The site on this target, a eukaryotic lipocalin/cytosolic fatty-acid binding domain-containing protein, is a largely greasy surface built from loops and strand edges, with arginines at its margins. A binder has to cover the exposed aromatic and aliphatic side chains while accommodating nearby charges and backbone polar groups.

Target sequence: MPKLKPLDVKIDPIRCMGDWYVQRQIPAVSAFEKDVHNGKESYTWDELKEKVTVKYTFNRGSHDAPVTTVYQKGWVKSNAGTEWRVAPWLGFFYLPFSLPYYIIDIDTNDYSYMTAAGPSIKGNWLYVMTREKVVEESKIQKMLEVVEKNGFDLSQVATVPHKQD

Starting design, a three-helix minibinder of 72 residues: MSEEERKKAKKMIKEIEEIYDELADVISDIEVFELWMELMTKSEASGESLPEILEELKKKLKQFAREFKKRR

In silico complex, binder last:
Amino acid sequence: MPKLKPLDVKIDPIRCMGDWYVQRQIPAVSAFEKDVHNGKESYTWDELKEKVTVKYTFNRGSHDAPVTTVYQKGWVKSNAGTEWRVAPWLGFFYLPFSLPYYIIDIDTNDYSYMTAAGPSIKGNWLYVMTREKVVEESKIQKMLEVVEKNGFDLSQVATVPHKQD
Amino acid sequence: MSEEERKKAKKMIKEIEEIYDELADVISDIEVFELWMELMTKSEASGESLPEILEELKKKLKQFAREFKKRR
């Protein structure tokens, strides 16, 4: 695994707020994120503390399984806005350990897609995300080209199914 | 979360921080984060409360600290 680097482009982290549908992933902890369905990251900006509140939801195993909800607090580390850290958030305070969170690809025009990645014991975790739940496969394949150029083995990348309404 | 559970969790997190700081040279943020996620997986299946999950994290870190000091 080559060493991850955040994208070397200035972005606006405020424009990263809102909902993101996870289309493809490599989980950090396989047992926790086994067979993820409906993965969604919701980012909310806390202006007073200058932090991101992360709400990640998914169903494990099927669309009908109970929803798993994970909260994290994130903060921007780099001037470019592409390197963050995230820590588990417990509602009132966060735990004293954190992971790097790197934005390795992003739509700098409309912020309609982004790819986040970071380290794990087994390699690097990866979330390929879009604003829309349903996107053309060609858009996903173009994003995966960038993922591969960043040194990821695409055979490890899982599809995240989303329940259609 | 009740006020009592909130106070208990805050105290436990401070204790975890102290143990974690002592271990900073020998356990990485990645390792502790993944331990936390494993505990979350087990708690989701068993219905454990936040204080119970934090107690398990604290116990595992204390065990690691004891093993580390024993070898030094």
């Amino acid at each position: 695994m080559p060493k991850l680097k955040p994208l070397d482009v200035k972005i606006d982290p405020i424009r990263c707020m809102g909902d993101w549908y996870v289309q493809r992933q490599i989980p950090a902890v396989s047992a926790f994120e086994k067979d993820v369905h409906n993965g969604k990251e919701s980012y909310t900006w806390d202006e007073l503390k200058e932090k991101v509140t992360v709400k990640y939801t998914f169903n494990r195993g099927s669309h009908d399984a109970p929803v798993t909800t994970v909260y994290q607090k994130g903060w921007v580390k780099s001037n470019a806005g592409t390197e963050w850290r995230v820590a588990p958030w417990l509602g009132f305070f966060y735990l004293p350990f954190s992971l790097p969170y790197y934005i390795i690809d992003i739509d700098t025009n409309d912020y309609s897609y982004m790819t986040a990645a970071g380290p794990s014991i087994k390699g690097n975790w990866l979330y390929v995300m879009t604003r829309e739940k349903v996107v053309e496969e060609s858009k996903i394949q173009k994003m995966l080209e960038v993922v591969e150029k960043n040194g990821f083995d695409l055979s490890q990348v899982a599809t995240v199914p989303h329940k259609q309404d | 979360m009740s006020e009592e559970e909130r106070k208990k969790a805050k105290k436990m997190i401070k204790e975890i921080e102290e143990i974690y700081d002592e271990l900073a040279d020998v356990i990485s943020d990645i390792e502790v984060f993944e331990l936390w996620m494993e505990l979350m997986t087990k708690s989701e299946a068993s219905g454990e409360s936040l204080p119970e999950i934090l107690e398990e994290l604290k116990k595992k870190l204390k065990q690691f600290a004891r093993e580390f000091k024993k070898r030094r």

All structures here were modelled, and their implications for binding are predictions untested by experiment. Each mutant was compared with the parent sequence, meaning the best binder design up to that point.

## Mutant 1: position 30

Changing isoleucine 30 to glutamate, in helix 2, was predicted to be helpful. The new side chain lay against the same target residues, Leu99, Pro119, Ser120 and Ile121, and formed no salt bridge, so the contacts leave the gain unexplained. Glu30 entered the parent sequence.

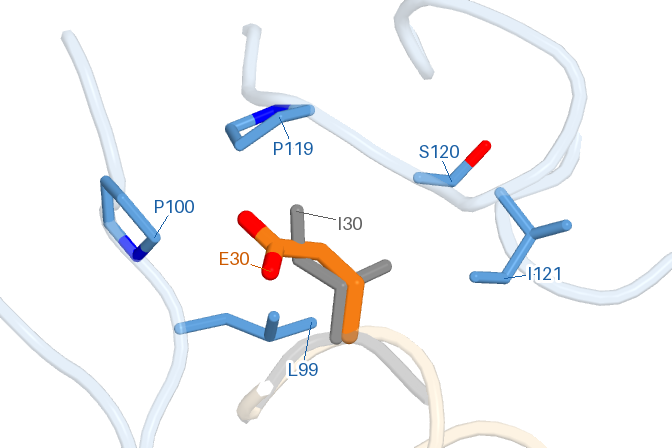
Isoleucine 30 (gray) to glutamate (orange), with target Leu99 and Pro119 to Ile121 in blue. Here and below, any dashes link polar atoms that lie close in one sampled model; the text goes by what most predictions agree on, which may be fewer bonds.

## Mutant 2: positions 29 and 54

Aspartate 29 to asparagine, with leucine 54 to glutamate, ranked worse. Asn29 hydrogen-bonded to the backbone of target Ser98 but gave up the salt bridge to target Arg85, while Glu54 brought a charge to helix 3 near target Leu90. Either could have been costly.

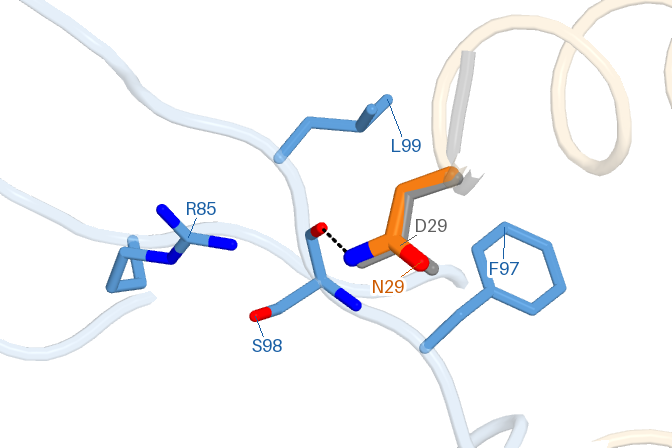
Aspartate 29 to asparagine, near target Arg85, Phe97 and Ser98.

## Mutant 3: positions 34 and 57

Glutamate 34 to lysine plus leucine 57 to isoleucine came out behind in the prediction. Ile57 made firmer contact with target Phe97, but Lys34 lacked the glutamate's contact with target Val29. The binder also shifted, breaking the salt bridge from its Asp29 to target Arg85.

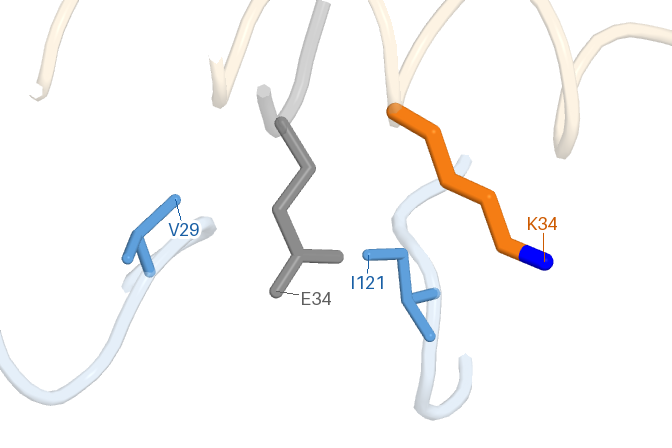
Glutamate 34 to lysine, beside target Val29 and Ile121.

## Mutant 4: positions 30 and 34

With glutamate 30 to histidine and glutamate 34 to aspartate, the design was less likely to bind, by the model. Both glutamates had touched target Ile121. The mutant could not be placed reliably, so its contacts offer no explanation.

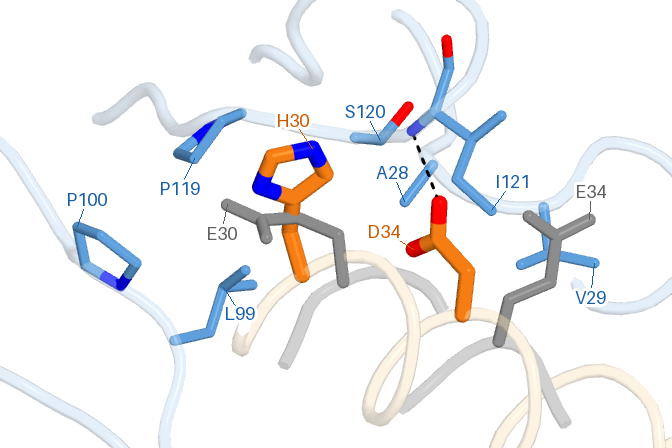
Glutamate 30 to histidine and glutamate 34 to aspartate, near target Val29, Leu99 and Ile121.

## Mutant 5: positions 37 and 44

The modelled interface deteriorated with methionine 37 to valine and glutamate 44 to arginine, both in helix 2. Val37 still met target Val29 and Phe32. Glu44, however, had formed a salt bridge with target Arg60 and a hydrogen bond with target Thr68. Arginine lost both and put like charges together, the likelier cause.

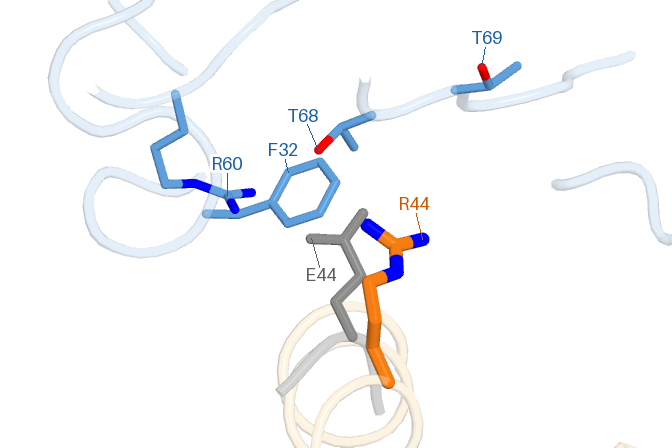
Glutamate 44 to arginine, facing target Arg60 and Thr68.

## Mutant 6: positions 17 and 57

Glutamate 17 to tyrosine, together with leucine 57 to phenylalanine, came out far ahead in the prediction. In helix 1, Glu17 had touched only target Pro96; tyrosine also covered Phe93 and Leu95 and hydrogen-bonded to the backbone of Tyr94. Phe57 settled against target Phe97, which leucine had only grazed. Both rings plausibly suited this greasy loop, though their shares cannot be separated. Both were carried forward.

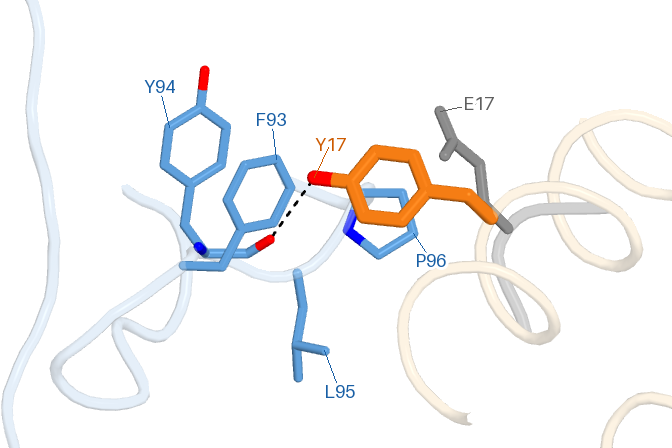
Glutamate 17 to tyrosine, along target Phe93 to Pro96.

## Mutant 7: position 34

Glutamate 34 to alanine was predicted to be harmless, leaving the rank about level. The glutamate had by now only skimmed the target, and alanine sufficed to touch its Ile121, suggesting that the carboxylate contributed little. The parent sequence stayed.

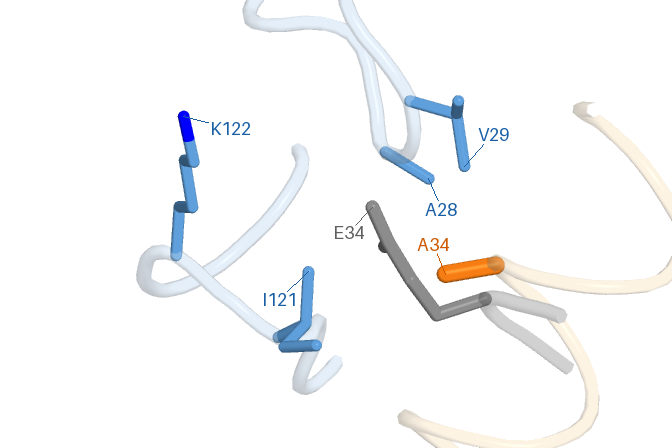
Glutamate 34 to alanine, near target Val29 and Ile121.

## Mutant 8: positions 20 and 50

Tyrosine 20 to alanine with leucine 50 to methionine ranked far worse. Ala20 kept target Pro96 but could not reach Phe97, and Met50 kept target Leu90 but lost Phe92. Uncovering these target rings probably did the damage.

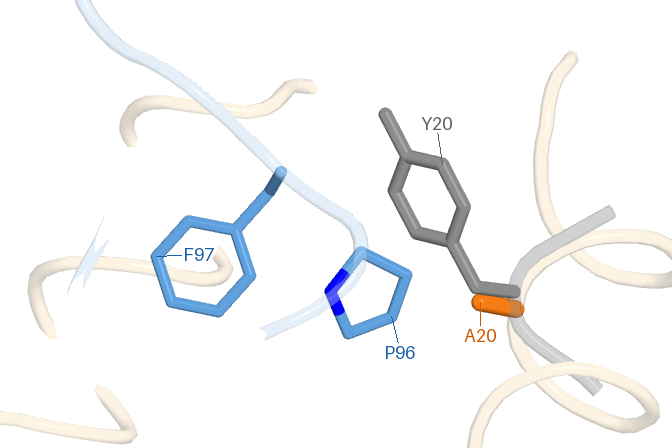
Tyrosine 20 to alanine, beside target Pro96 and Phe97.

## Mutant 9: positions 31 and 36

Glutamate 31 to serine and tryptophan 36 to valine made binding much less likely, by the model, and no dependable binding geometry emerged. Glu31 had touched only target Ile121, whereas Trp36 had spanned target Pro88, Leu90, Leu95 and Phe97. Losing the broad indole is the natural suspect, although it was not tested alone.

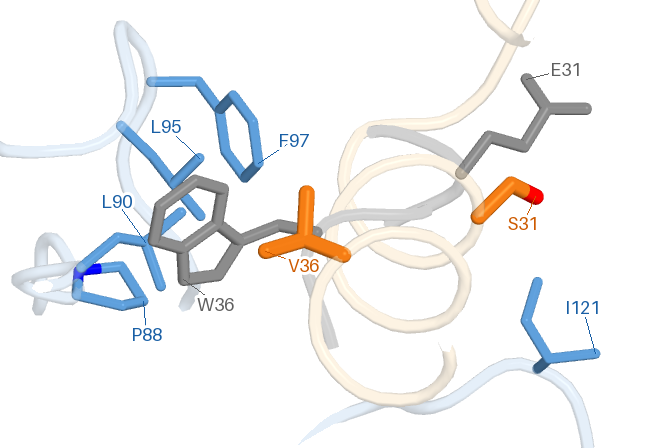
Tryptophan 36 to valine and glutamate 31 to serine, with target Pro88, Leu90, Leu95, Phe97 and Ile121.

## Mutant 10: position 57

On its own, phenylalanine 57 to tyrosine was predicted to be very harmful. Close contact with target Phe97 became marginal, and binder Ile13 lost target Leu90 and Phe92. The added hydroxyl apparently fitted poorly in this nonpolar setting.

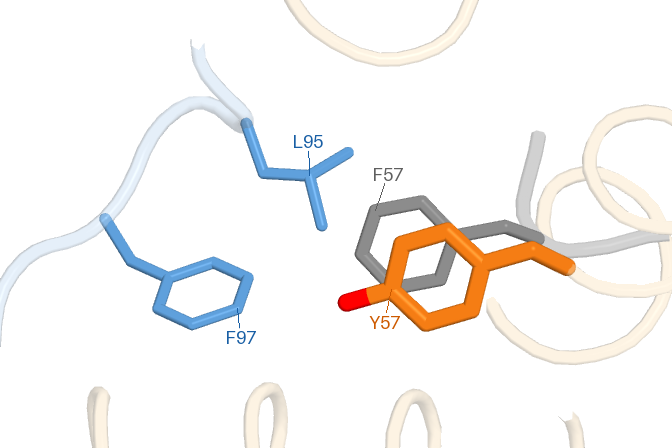
Phenylalanine 57 to tyrosine, near target Leu95 and Phe97.

## Mutant 11: positions 50 and 54

Leucine 50 to glutamate and leucine 54 to phenylalanine fell far behind in the prediction. Phe54 preserved the contact with target Leu90, but Glu50 made no lasting contact where leucine had met target Leu90 and Phe92. A carboxylate was presumably a poor partner for them.

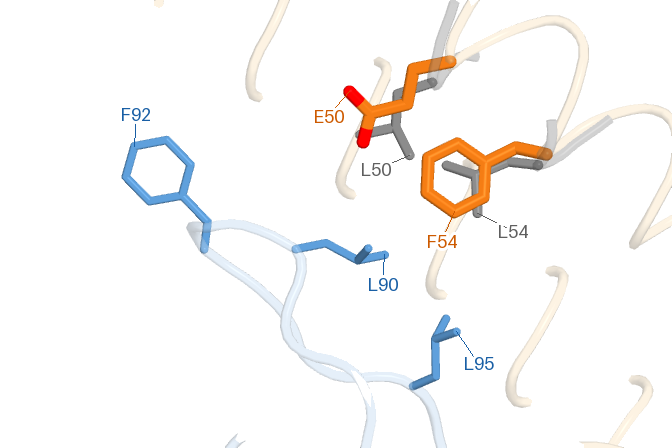
Leucine 54 to phenylalanine and leucine 50 to glutamate, near target Leu90 and Phe92.

## Mutant 12: positions 13 and 16

The modelled interface deteriorated sharply with isoleucine 13 to valine and isoleucine 16 to methionine. The shorter Val13 retained target Phe93 but lost Leu90 and Phe92, and Met16 only brushed target Pro96, where isoleucine had rested. Helix 1 seems to need a close fit here.

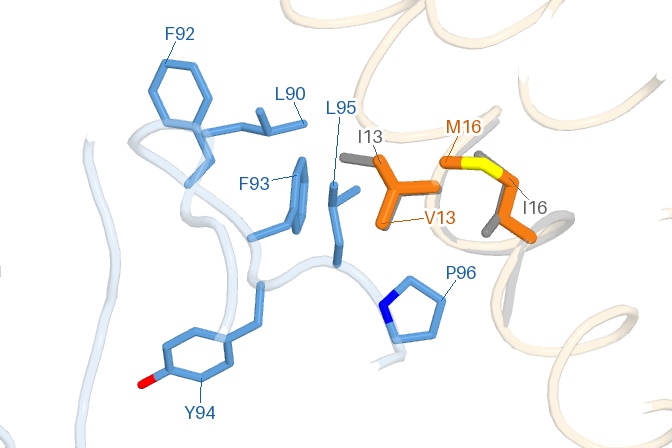
Isoleucine 13 to valine and isoleucine 16 to methionine, along target Leu90 and Phe92 to Pro96.

## Mutant 13: positions 32 and 39

Valine 32 to phenylalanine with leucine 39 to isoleucine ranked better. Binder Phe32 met target Phe97, as valine had, perhaps covering it more fully. Position 39 had no persistent target contact before or after, though an indirect effect remains possible. Both mutations joined the parent sequence.

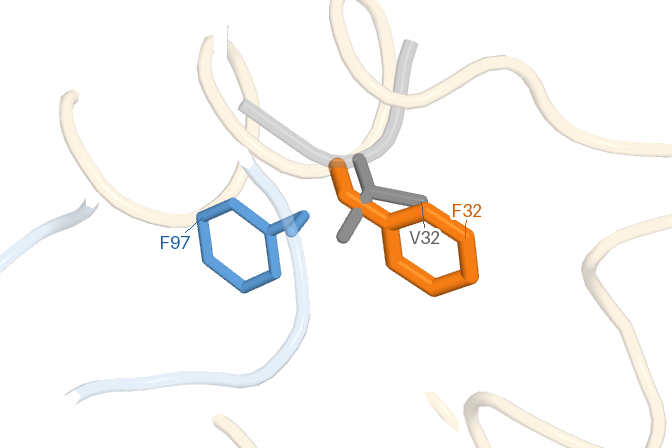
Valine 32 to phenylalanine, against target Phe97.

## Mutant 14: positions 29 and 44

Aspartate 29 to tyrosine plus glutamate 44 to aspartate ranked far worse, and the model could not settle on a placement. The original residues had formed salt bridges to target Arg85 and Arg60, respectively. Removing one charge and shortening the other's reach may have undone both.

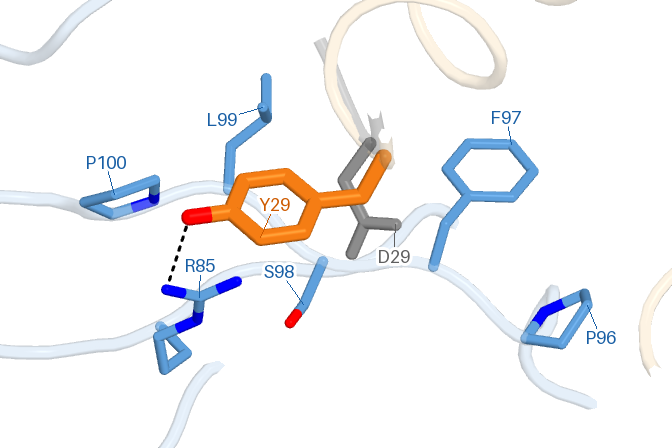
Aspartate 29 to tyrosine, near target Arg85, Phe97 and Ser98.

## Mutant 15: positions 37 and 41

Methionine 37 to phenylalanine and threonine 41 to valine left the prediction essentially unchanged. Phe37 added target Val70 to the existing Val29 and Phe32 contacts, and Val41 touched target Phe32 as threonine had. The extra contact brought no evident gain, and neither mutation was kept.

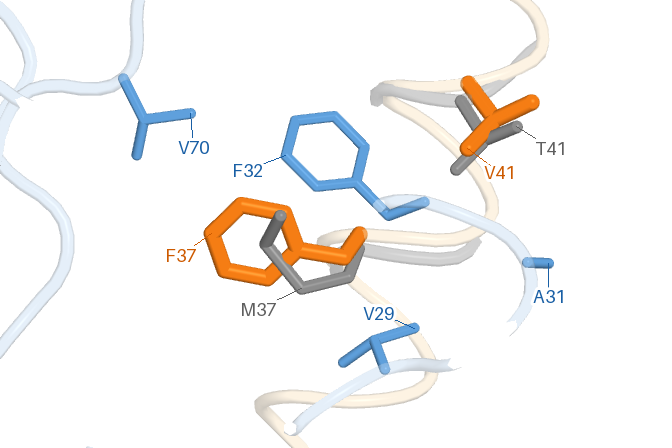
Methionine 37 to phenylalanine and threonine 41 to valine, with target Val29, Phe32 and Val70.

## Mutant 16: positions 37 and 43

Paired with serine 43 to alanine, methionine 37 to phenylalanine ranked about level with the parent sequence, which was retained. The ring again reached target Val70, while position 43 stayed off the interface. This patch appeared to accept either large nonpolar side chain.

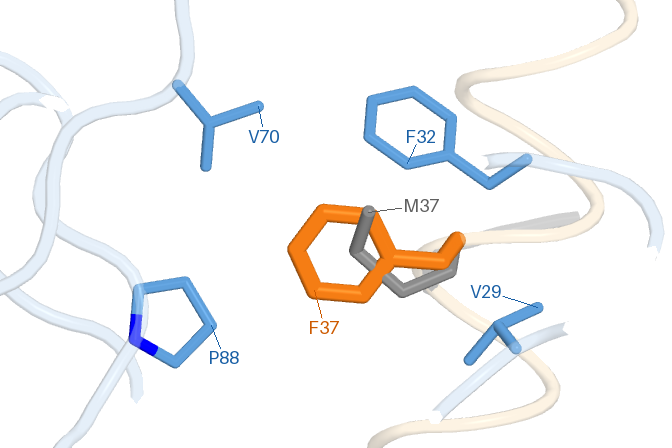
Methionine 37 to phenylalanine, among target Val29, Phe32 and Val70.

## Mutant 17: position 31

Glutamate 31 to tyrosine was predicted to be harmless but no improvement, and was not adopted. Both side chains touched only target Ile121, suggesting a tolerant edge position.

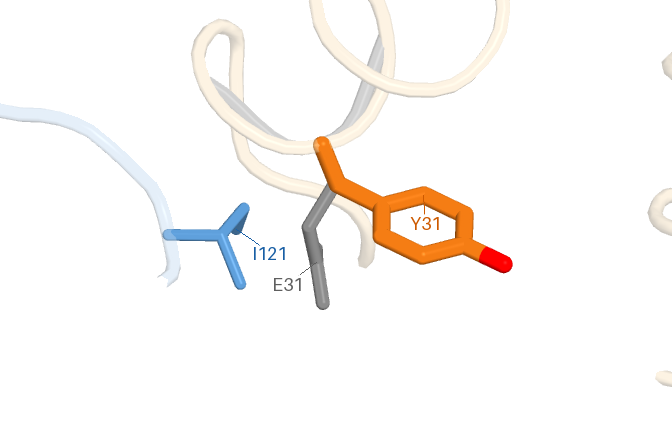
Glutamate 31 to tyrosine, beside target Ile121.

## Mutant 18: positions 17 and 37

Tyrosine 17 to histidine with methionine 37 to lysine came out far behind in the prediction. His17 kept the hydrogen bond to the target's Tyr94 backbone but lost its Phe93 and Leu95. Lys37 left target Val29 and Phe32 for Ile121, and the binder shifted. Both mutations withdrew nonpolar cover, which probably explains the decline.

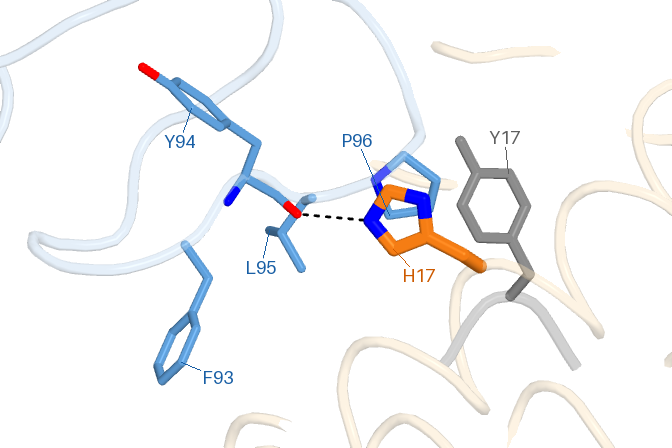
Tyrosine 17 to histidine, along target Phe93 to Pro96.

## The resulting design

Mutant 13 was the best overall, carrying Tyr17, Glu30, Phe32, Ile39 and Phe57. It ranked far better than the start, with a confidently modelled interface.

Final sequence: MSEEERKKAKKMIKEIYEIYDELADVISDEEFFELWMEIMTKSEASGESLPEILEEFKKKLKQFAREFKKRR

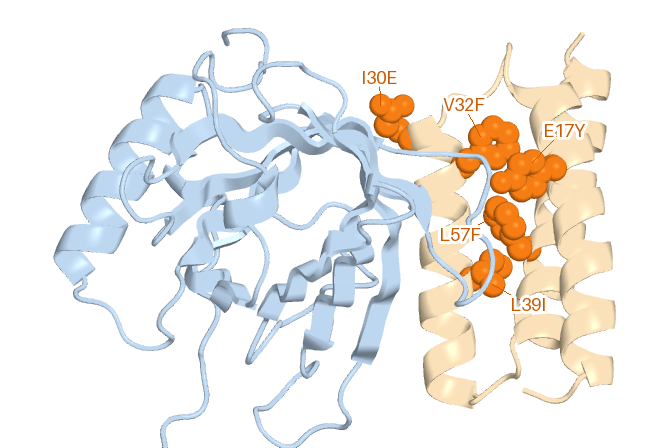
The final complex, with the target pale blue, the binder pale orange and the changed side chains as orange spheres.

## What the target wants

The predictions favor close nonpolar coverage of the target's stretch from Pro88 to Leu99. The binder surrounded target Phe97 with rings at positions 20, 32, 33, 36 and 57, while its Ile13 and Leu50 covered target Leu90 and Phe92. Binder Tyr17 combined ring contact with a backbone hydrogen bond, and methionine or phenylalanine at 37 suited target Val29 and Phe32.

At the margins, the models favor binder Asp29 and Glu44 opposite target Arg85 and Arg60, and glutamate over isoleucine at 30. Positions 31 and 34 tolerated tyrosine and alanine, respectively. The clearest thing to avoid is a hydroxyl on the ring at 57. Evidence from paired mutations also argues against shrinking positions 13, 20 or 36, placing a charge at 37 or 50, and removing or reversing the charges that face the arginines.